# Complementing a mixed greasy and charged surface on a VOC family protein

The target is a VOC (vicinal oxygen chelate) family protein from Streptosporangiales. The binder is a 77-residue minibinder that meets it mainly through its second and third helices.

Target sequence: MTPHITGREKAAVPDPLGIQALSACISVGDLDACIAWYTQNLGFRLLKLVQFPELGARVAFLTGHSLRLELAEQAEAEPGPRRQDPPRHSVVRGVTQIAFYVTDAESILARARQHGLNVAMDLATVPELGLKAFFVRDPEENLIEFIELTDA

Starting binder sequence: GVELTMTVNDEKAVVIVNDEVFILTREKLENDDSEFQRLLDALQQLLKENRGDPALFDKLGYRSIMIVKTIVFKYLD

Predicted structure:
């Protein structure tokens, strides 16, 4: 018997929530800068940029890494409070960061520095936990974390 | 009154804005944006016509964004 027969049995188990995709929306002050940042630095692809003049808004729809990402620029929006740098970023409740699990954190950090990205926490190597991690900020100052799981 | 509805399947989205019907497919969105632009124009006109009713305006604004979001992610992602 093949492994797919076992996987087929698992696939027959009902999924009571039926969740099919993950999407997030980020309200931003400079849509063009944020589109460029996510497409050039994080490998997102721009699907469509749509204007809603009667709403005073523009919305960019991006996709990448199994995430649907909306970047919404609204004329009346104001900047939110800046979240503290790691490791104190969780002292205010709410969504704290978006994290990407990667195969080579050092290579991504080197590229981030070459491109002048805002590094919010330098590479931390934590052998006790079997990981390496660092943070950058996007143009809206949201925290973006990169995590490599190491062979310990 | 105001009618703003959508039905969506794997092949197409059908949007009704009052007396107008819009049919969107992946091929149209990728190759000829004119129907999508007609839809956007109709959504903006509907919002403009209802600016005098703030509760309805906000509801139609949310629905307009949801329609566009659904179409874009369903057919272009």

The site poses a mixed chemical problem. Target residues L47, V50, F52, L55 and F61 offer greasy surface, while K48, R68, E54 and E70 place charges of both signs among them. A binder must cover the first group without leaving the second unpaired. The starting binder sets D33 against the target's K48, K69 against its E70, and a row of hydrophobic side chains between. All structures here are computed models, and whether each mutant binds more or less tightly is likewise a computed judgment, not a measurement.

## 1. F57Y and V72L

Both substitutions lie on the binder's helix 3. This mutant is predicted to bind worse than the parent sequence, which stays in place. F57 rests against the target's L55; Y57 keeps that contact and adds a side-chain hydrogen bond to the backbone of E54, while binder R51 loses its own bond there. V72 touches the target's L47, K48 and F61, but L72 no longer reaches L47. The larger leucine may fit less well here, though the two changes cannot be separated.

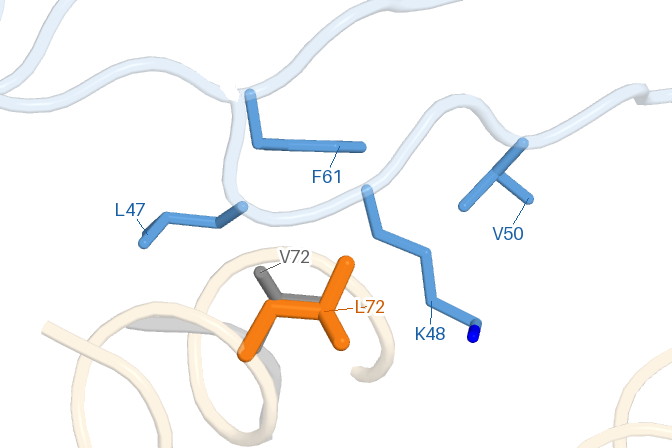
V72L, with the old side chain in gray, the new one in orange and target residues L47, K48, V50 and F61 in blue. These views use one predicted model apiece and draw its polar contacts as dashes; the description keeps to bonds found in a majority of the models.

## 2. D33P, L47Y and D77F

These substitutions fall on helix 2 (33 and 47) and the C-terminal loop (77). Predicted affinity is lower, so none is kept. D33 forms a salt bridge with the target's K48, and P33 has no lasting contact. Y47 still meets the target's E54 and L55, as L47 does. F77 touches T63, S66, L67 and R68 but gives up D77's hydrogen bond to T63 and salt bridge with R68. Losing two acidic groups that face basic ones probably contributes.

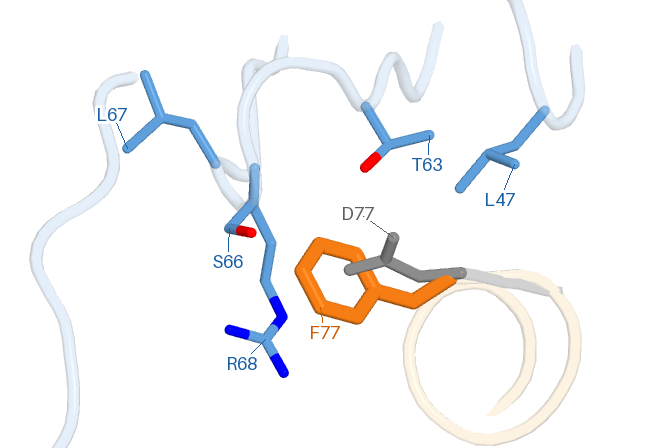
D77F, with target residues L47, T63, S66, L67 and R68.

## 3. D33E, G61S and F73W

One substitution is on helix 2 and two are on helix 3. The predicted effect is negative, and the parent sequence stands. The new residues themselves look sound: E33 keeps the salt bridge with the target's K48, S61 gains a contact with L55, and W73 holds F73's contacts with L47, F61, R68 and E70 while adding L62 and a hydrogen bond to E70. The losses are in neighbors, as binder V72 and L76 both leave the target's L47 and D77 leaves T63. The bulk of tryptophan may disturb them, but this is uncertain.

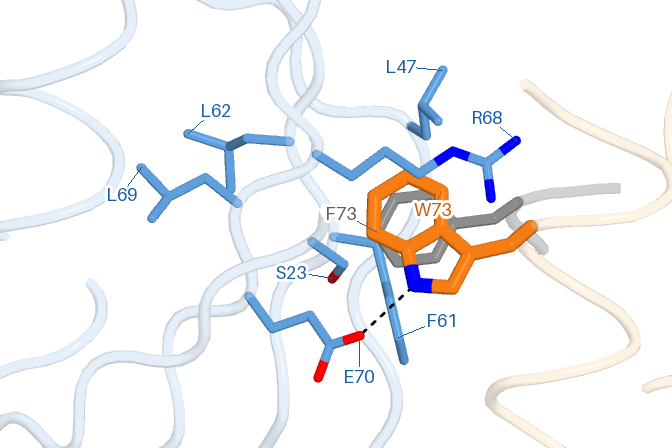
F73W, with target residues S23, L47, F61, L62, R68, L69 and E70.

## 4. Q45K, T70E and F73Y

Position 45 is on helix 2; 70 and 73 are on helix 3. This mutant is predicted to bind better, and all three substitutions are carried forward. Residue 45 has no lasting target contact before or after, and the binder's new E70 only grazes the target's R68. Y73 keeps F73's contacts with L47, F61 and R68, trades E70 for L62, and adds side-chain hydrogen bonds to the backbones of L62 and L69. Binder D77 loses its salt bridge with R68. Tyrosine plausibly helps by pairing an aromatic ring with a polar hydroxyl, though its share of the gain is not isolated.

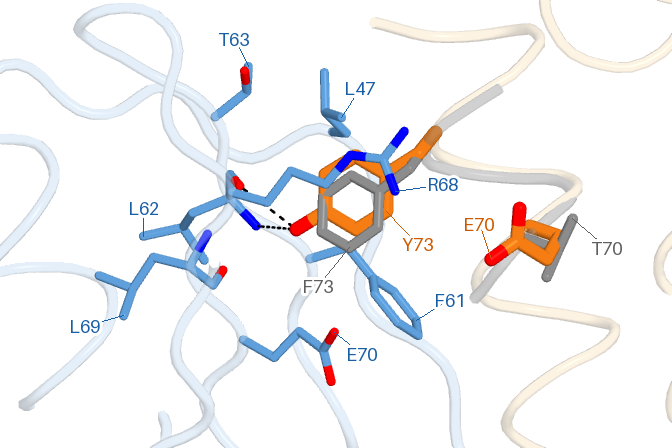
F73Y and T70E, with target residues L47, F61, L62, T63, R68, L69 and E70.

## 5. Q44N, D53N and D58K

These substitutions sit on helix 2, in the following loop and on helix 3. The mutant is predicted to improve binding, and all three join the parent sequence. N44 keeps Q44's contacts with the target's F52 and E54 and the side-chain hydrogen bond to the E54 backbone, losing only P53. Positions 53 and 58 have no steady target contact either way. Binder L40 gains F52, while L76 loses K48. These modest shifts do not clearly explain the gain.

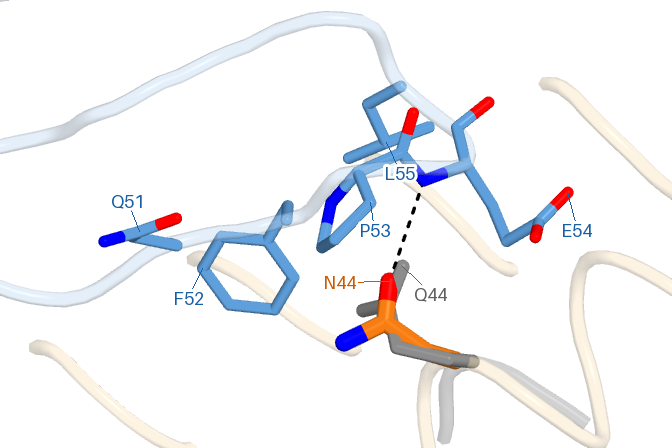
Q44N, with target residues Q51, F52, P53, E54 and L55.

## 6. F57R, S64K and V72M

All three substitutions are on helix 3. Together they are predicted to be strongly deleterious, and the parent sequence is retained. R57 exchanges the target's L55 for E54. K64 gains a salt bridge with E54, a hydrogen bond to the Q51 backbone and contact with F52, which S64 only brushes. M72 loses L47, while binder L40 and N44 both lose F52, and N44 its hydrogen bond as well. The new polar contacts apparently do not repay the lost hydrophobic ones.

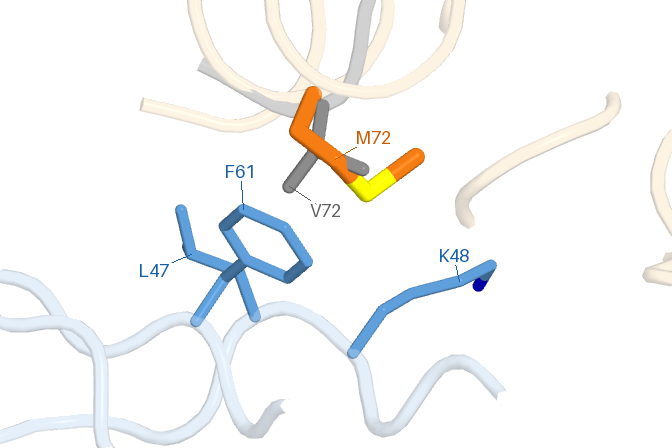
V72M, with target residues L47, K48 and F61.

## 7. L40G, F57E and Y73R

Here helix 2 changes at 40 and helix 3 at 57 and 73. Predicted affinity is far lower, and nothing is kept. In the parent sequence, L40 covers the target's V50 and F52, F57 covers L55, and Y73 spans L47, F61, L62 and R68. The model does not place the new residues reliably, so their contacts cannot be read. Stripping three hydrophobic side chains from a greasy surface is a likely cause.

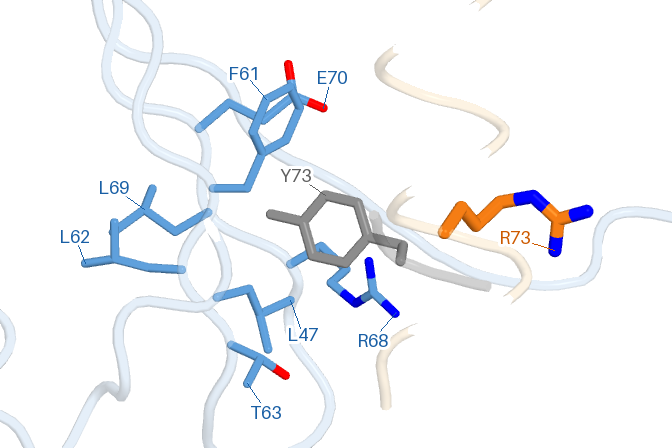
Y73R, with target residues L47, F61, L62, T63, R68, L69 and E70.

## 8. D33Y, K69E and L76I

One substitution is on helix 2 and two are on helix 3. The mutant is predicted to bind far worse and is set aside. K69 bridges to the target's E70 and hydrogen-bonds to S23; E69 instead brings a negative charge close to E70. Y33 touches K48 but cannot replace D33's salt bridge, and I76 has only a faint hold on L47 and K48. Like-charge repulsion at position 69 probably matters, alongside the other losses.

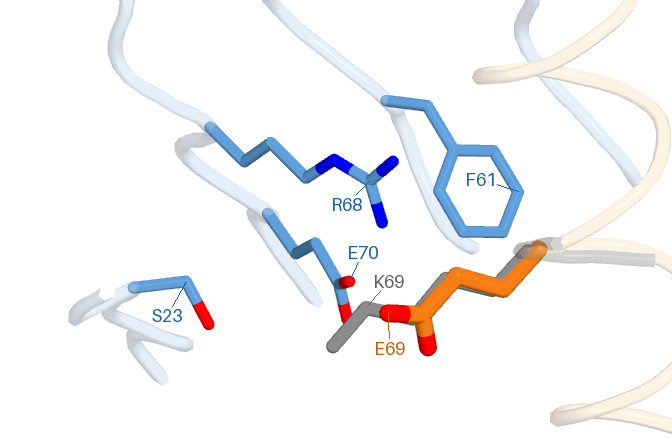
K69E, with target residues S23, F61, R68 and E70.

## 9. L43I and Y73F

Position 43 is on helix 2 and 73 on helix 3. Binding is predicted to be worse, and Y73 remains. F73 keeps the target's L47, F61 and R68 but loses L62 and both hydrogen bonds to the backbones of L62 and L69. I43 drops a marginal contact with F52, which binder L40 and N44 also lose. The missing hydroxyl is a reasonable suspect, though I43 clouds the comparison.

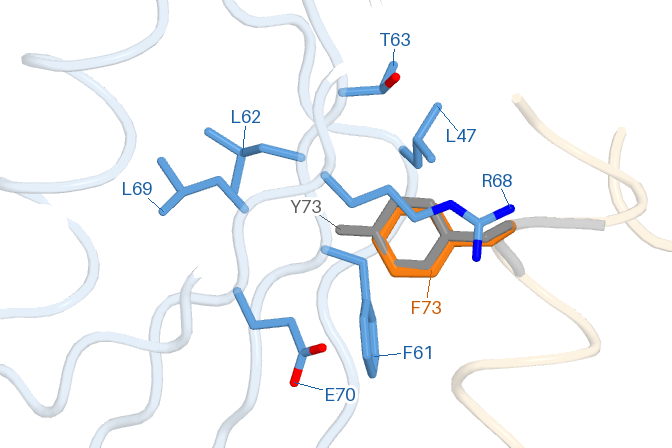
Y73F, with target residues L47, F61, L62, T63, R68, L69 and E70.

## 10. L40D, V72N and Y73K

The first substitution is on helix 2, the others on helix 3. They are predicted to impair binding severely, and the parent sequence is unchanged. L40 meets the target's V50 and F52, V72 meets L47, K48 and F61, and Y73 lies alongside. The new side chains have no dependable modelled placement. Polar and charged groups are poor company for such a greasy patch, which may be why.

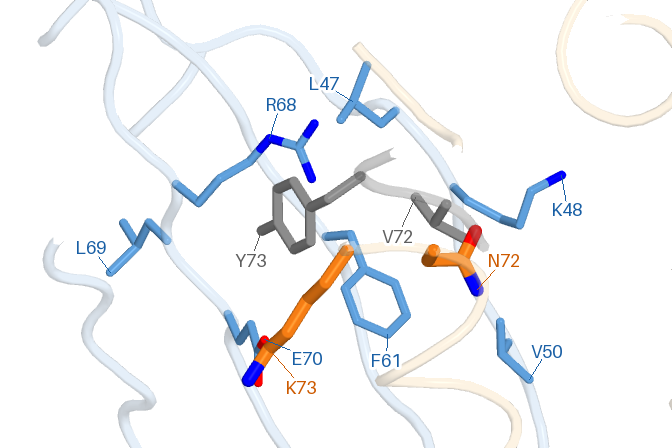
Y73K and V72N, with target residues L47, K48, V50, F61, R68, L69 and E70.

## 11. M66Q and D77E

Position 66 is on helix 3, and 77 is the last residue. The predicted effect is positive, and both substitutions enter the parent sequence. Residue 66 has no steady target contact before or after. E77 keeps D77's contact and hydrogen bond with the target's T63, gives up L47, and gains a salt bridge with R68. Binder L43 also gains F52. Opposite charges meeting at R68 offer a plausible reason.

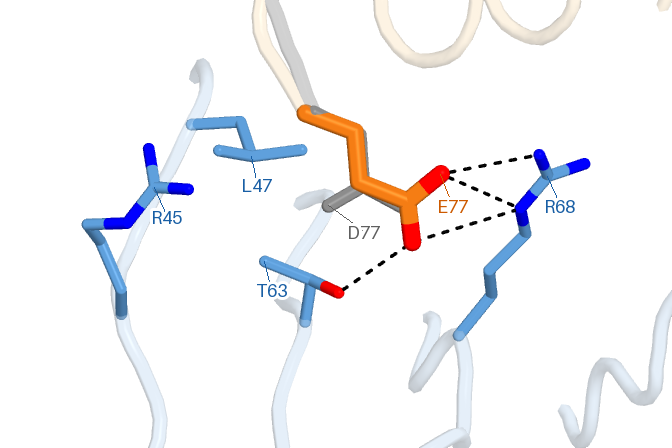
D77E, with target residues R45, L47, T63 and R68.

## 12. L40R and V72F

These substitutions sit on facing stretches of helices 2 and 3. The mutant is predicted to bind far worse, so neither is kept. R40 holds the target's V50 but loses F52. F72 keeps L47, K48 and F61 and adds V50, yet neighbors suffer: binder F36 loses K48, L43 loses F52 and V68 loses V50. A charge at 40 and extra bulk at 72 may both disturb the hydrophobic contact.

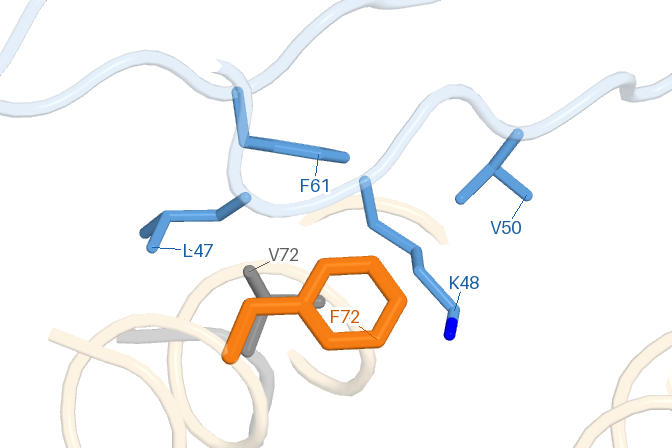
V72F, with target residues L47, K48, V50 and F61.

## 13. L29E, L43F and N44D

Position 29 is on helix 1; 43 and 44 are on helix 2. Predicted affinity falls sharply, and the parent sequence stays. There, L29 lightly touches the target's K48, L43 covers F52, and N44 touches F52 and E54 while its side chain hydrogen-bonds to the E54 backbone. The mutant's own contacts are not reliably modelled. D44 would place a negative charge near acidic E54, one possible cause among three.

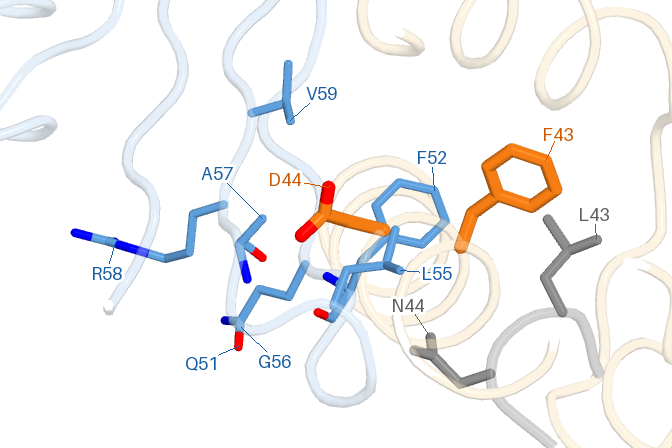
N44D and L43F laid onto the earlier design's pose, with target residues Q51, F52, L55, G56, A57, R58 and V59.

## 14. N44M, I65L and Y73I

One substitution is on helix 2 and two are on helix 3. The combination is predicted to be deleterious and is not adopted. M44 keeps the target's F52 and E54 and adds P53, but loses N44's hydrogen bond. L65 matches I65, touching F52 and L55. I73 retains only R68, losing L47, F61, L62 and both hydrogen bonds. Isoleucine has neither ring nor hydroxyl, which may explain much of the loss.

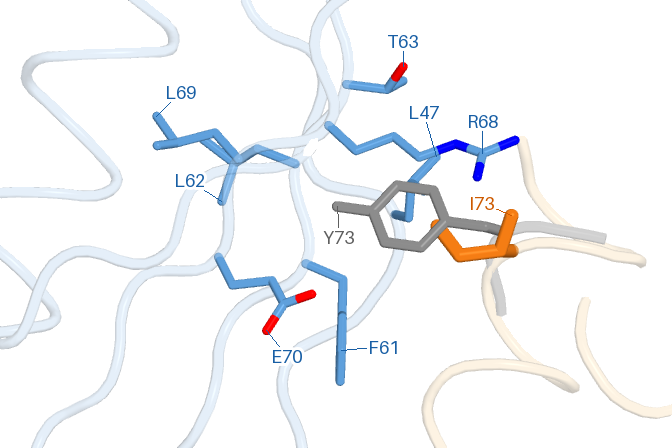
Y73I, with target residues L47, F61, L62, T63, R68, L69 and E70.

## 15. S64Q and L76K

Both substitutions are on helix 3. The mutant is predicted to bind worse, leaving S64 and L76 in place. Q64 makes a firmer contact with the target's F52. K76 keeps L47 and adds K48, but the backbone hydrogen bond from residue 76 to R45 is gone, and binder L40, L43 and N44 all lose F52. Bringing a lysine up to the target's K48 sets like charges together, a probable penalty.

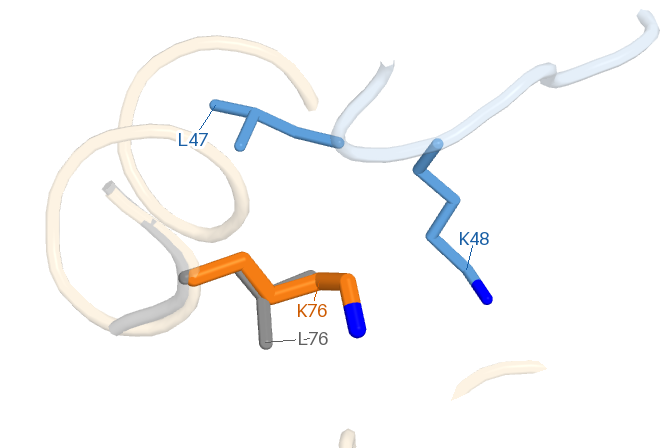
L76K, with target residues L47 and K48.

## 16. L47R and I65R

Position 47 is on helix 2 and 65 on helix 3. Binding is predicted to be far worse, and neither arginine is kept. R47 holds the target's L55 but loses E54. R65 keeps F52, loses L55 and gains a salt bridge with E70. Binder L40, L43 and N44 again lose F52. One new ion pair seems not to compensate for two charged groups in a hydrophobic area.

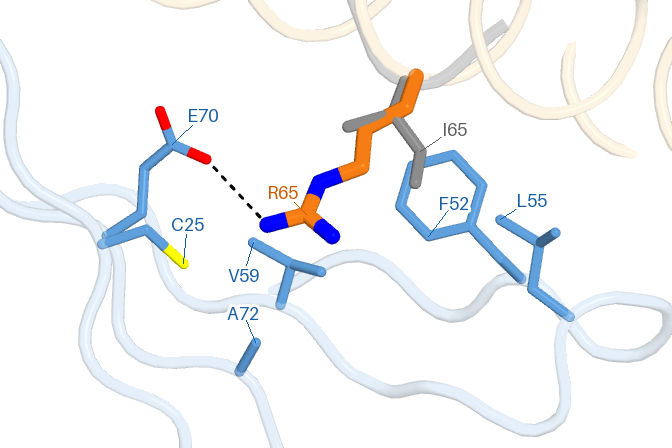
I65R, with target residues C25, F52, L55, V59, E70 and A72.

## 17. V68I and E77L

Position 68 is on helix 3, and 77 ends the chain. The predicted effect is negative, and the parent sequence keeps V68 and E77. I68 reproduces V68's contacts with the target's V50, F52 and F61. L77 still touches T63 but loses the hydrogen bond there and the salt bridge with R68. Y73 also shifts from L62 toward E70. Losing the acid opposite R68 is the likeliest reason visible in the contacts.

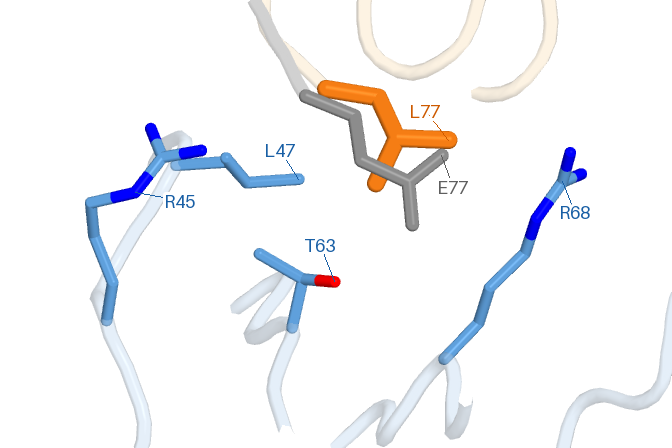
E77L, with target residues R45, L47, T63 and R68.

## The final design

The best design is the parent sequence left standing after the last mutant. It carries Q44N, Q45K, D53N, D58K, M66Q, T70E, F73Y and D77E, and is predicted to bind far better than the starting binder.

Final binder sequence: GVELTMTVNDEKAVVIVNDEVFILTREKLENDDSEFQRLLDALNKLLKENRGNPALFKKLGYRSIQIVKEIVYKYLE

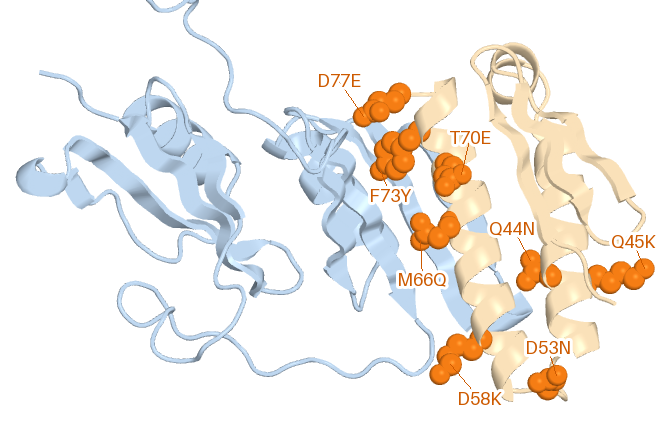
The whole final complex, with the target in pale blue, the binder in pale orange and the side chains that differ from the start as orange spheres.

## What this target wants from a binder

The predictions favor a hydrophobic core bordered by matched charges. Binder positions 40, 43, 47, 57, 65, 68 and 72 cover the target's greasy patch, and there hydrophobic side chains serve best. Every mutant that puts a charged residue at one of them is predicted to bind far worse, although always alongside other changes. Valine at 72 is favored over the larger L, M and F, again never tested alone.

Position 73 favors tyrosine: F, W, I, R and K all appear in weaker mutants. The gain with F73Y and the loss with Y73F agree, but each comes with other substitutions. Position 44 favors asparagine, whose side chain reaches the E54 backbone.

At the rim, the charge should oppose the target's. An acid at 33 suits K48, a base at 69 suits E70, and an acid at 77 suits T63 and R68, with glutamate apparently preferred to aspartate. Leucine at 76 looks better than lysine, which approaches K48.

What to avoid, then, is charge within the greasy patch, like charge at its edge, and added bulk that costs neighboring residues their contacts. A new salt bridge alone is not a reliable sign of improvement. The changes at 45, 53, 58 and 66 accompany gains without steady target contacts, so their contribution remains open.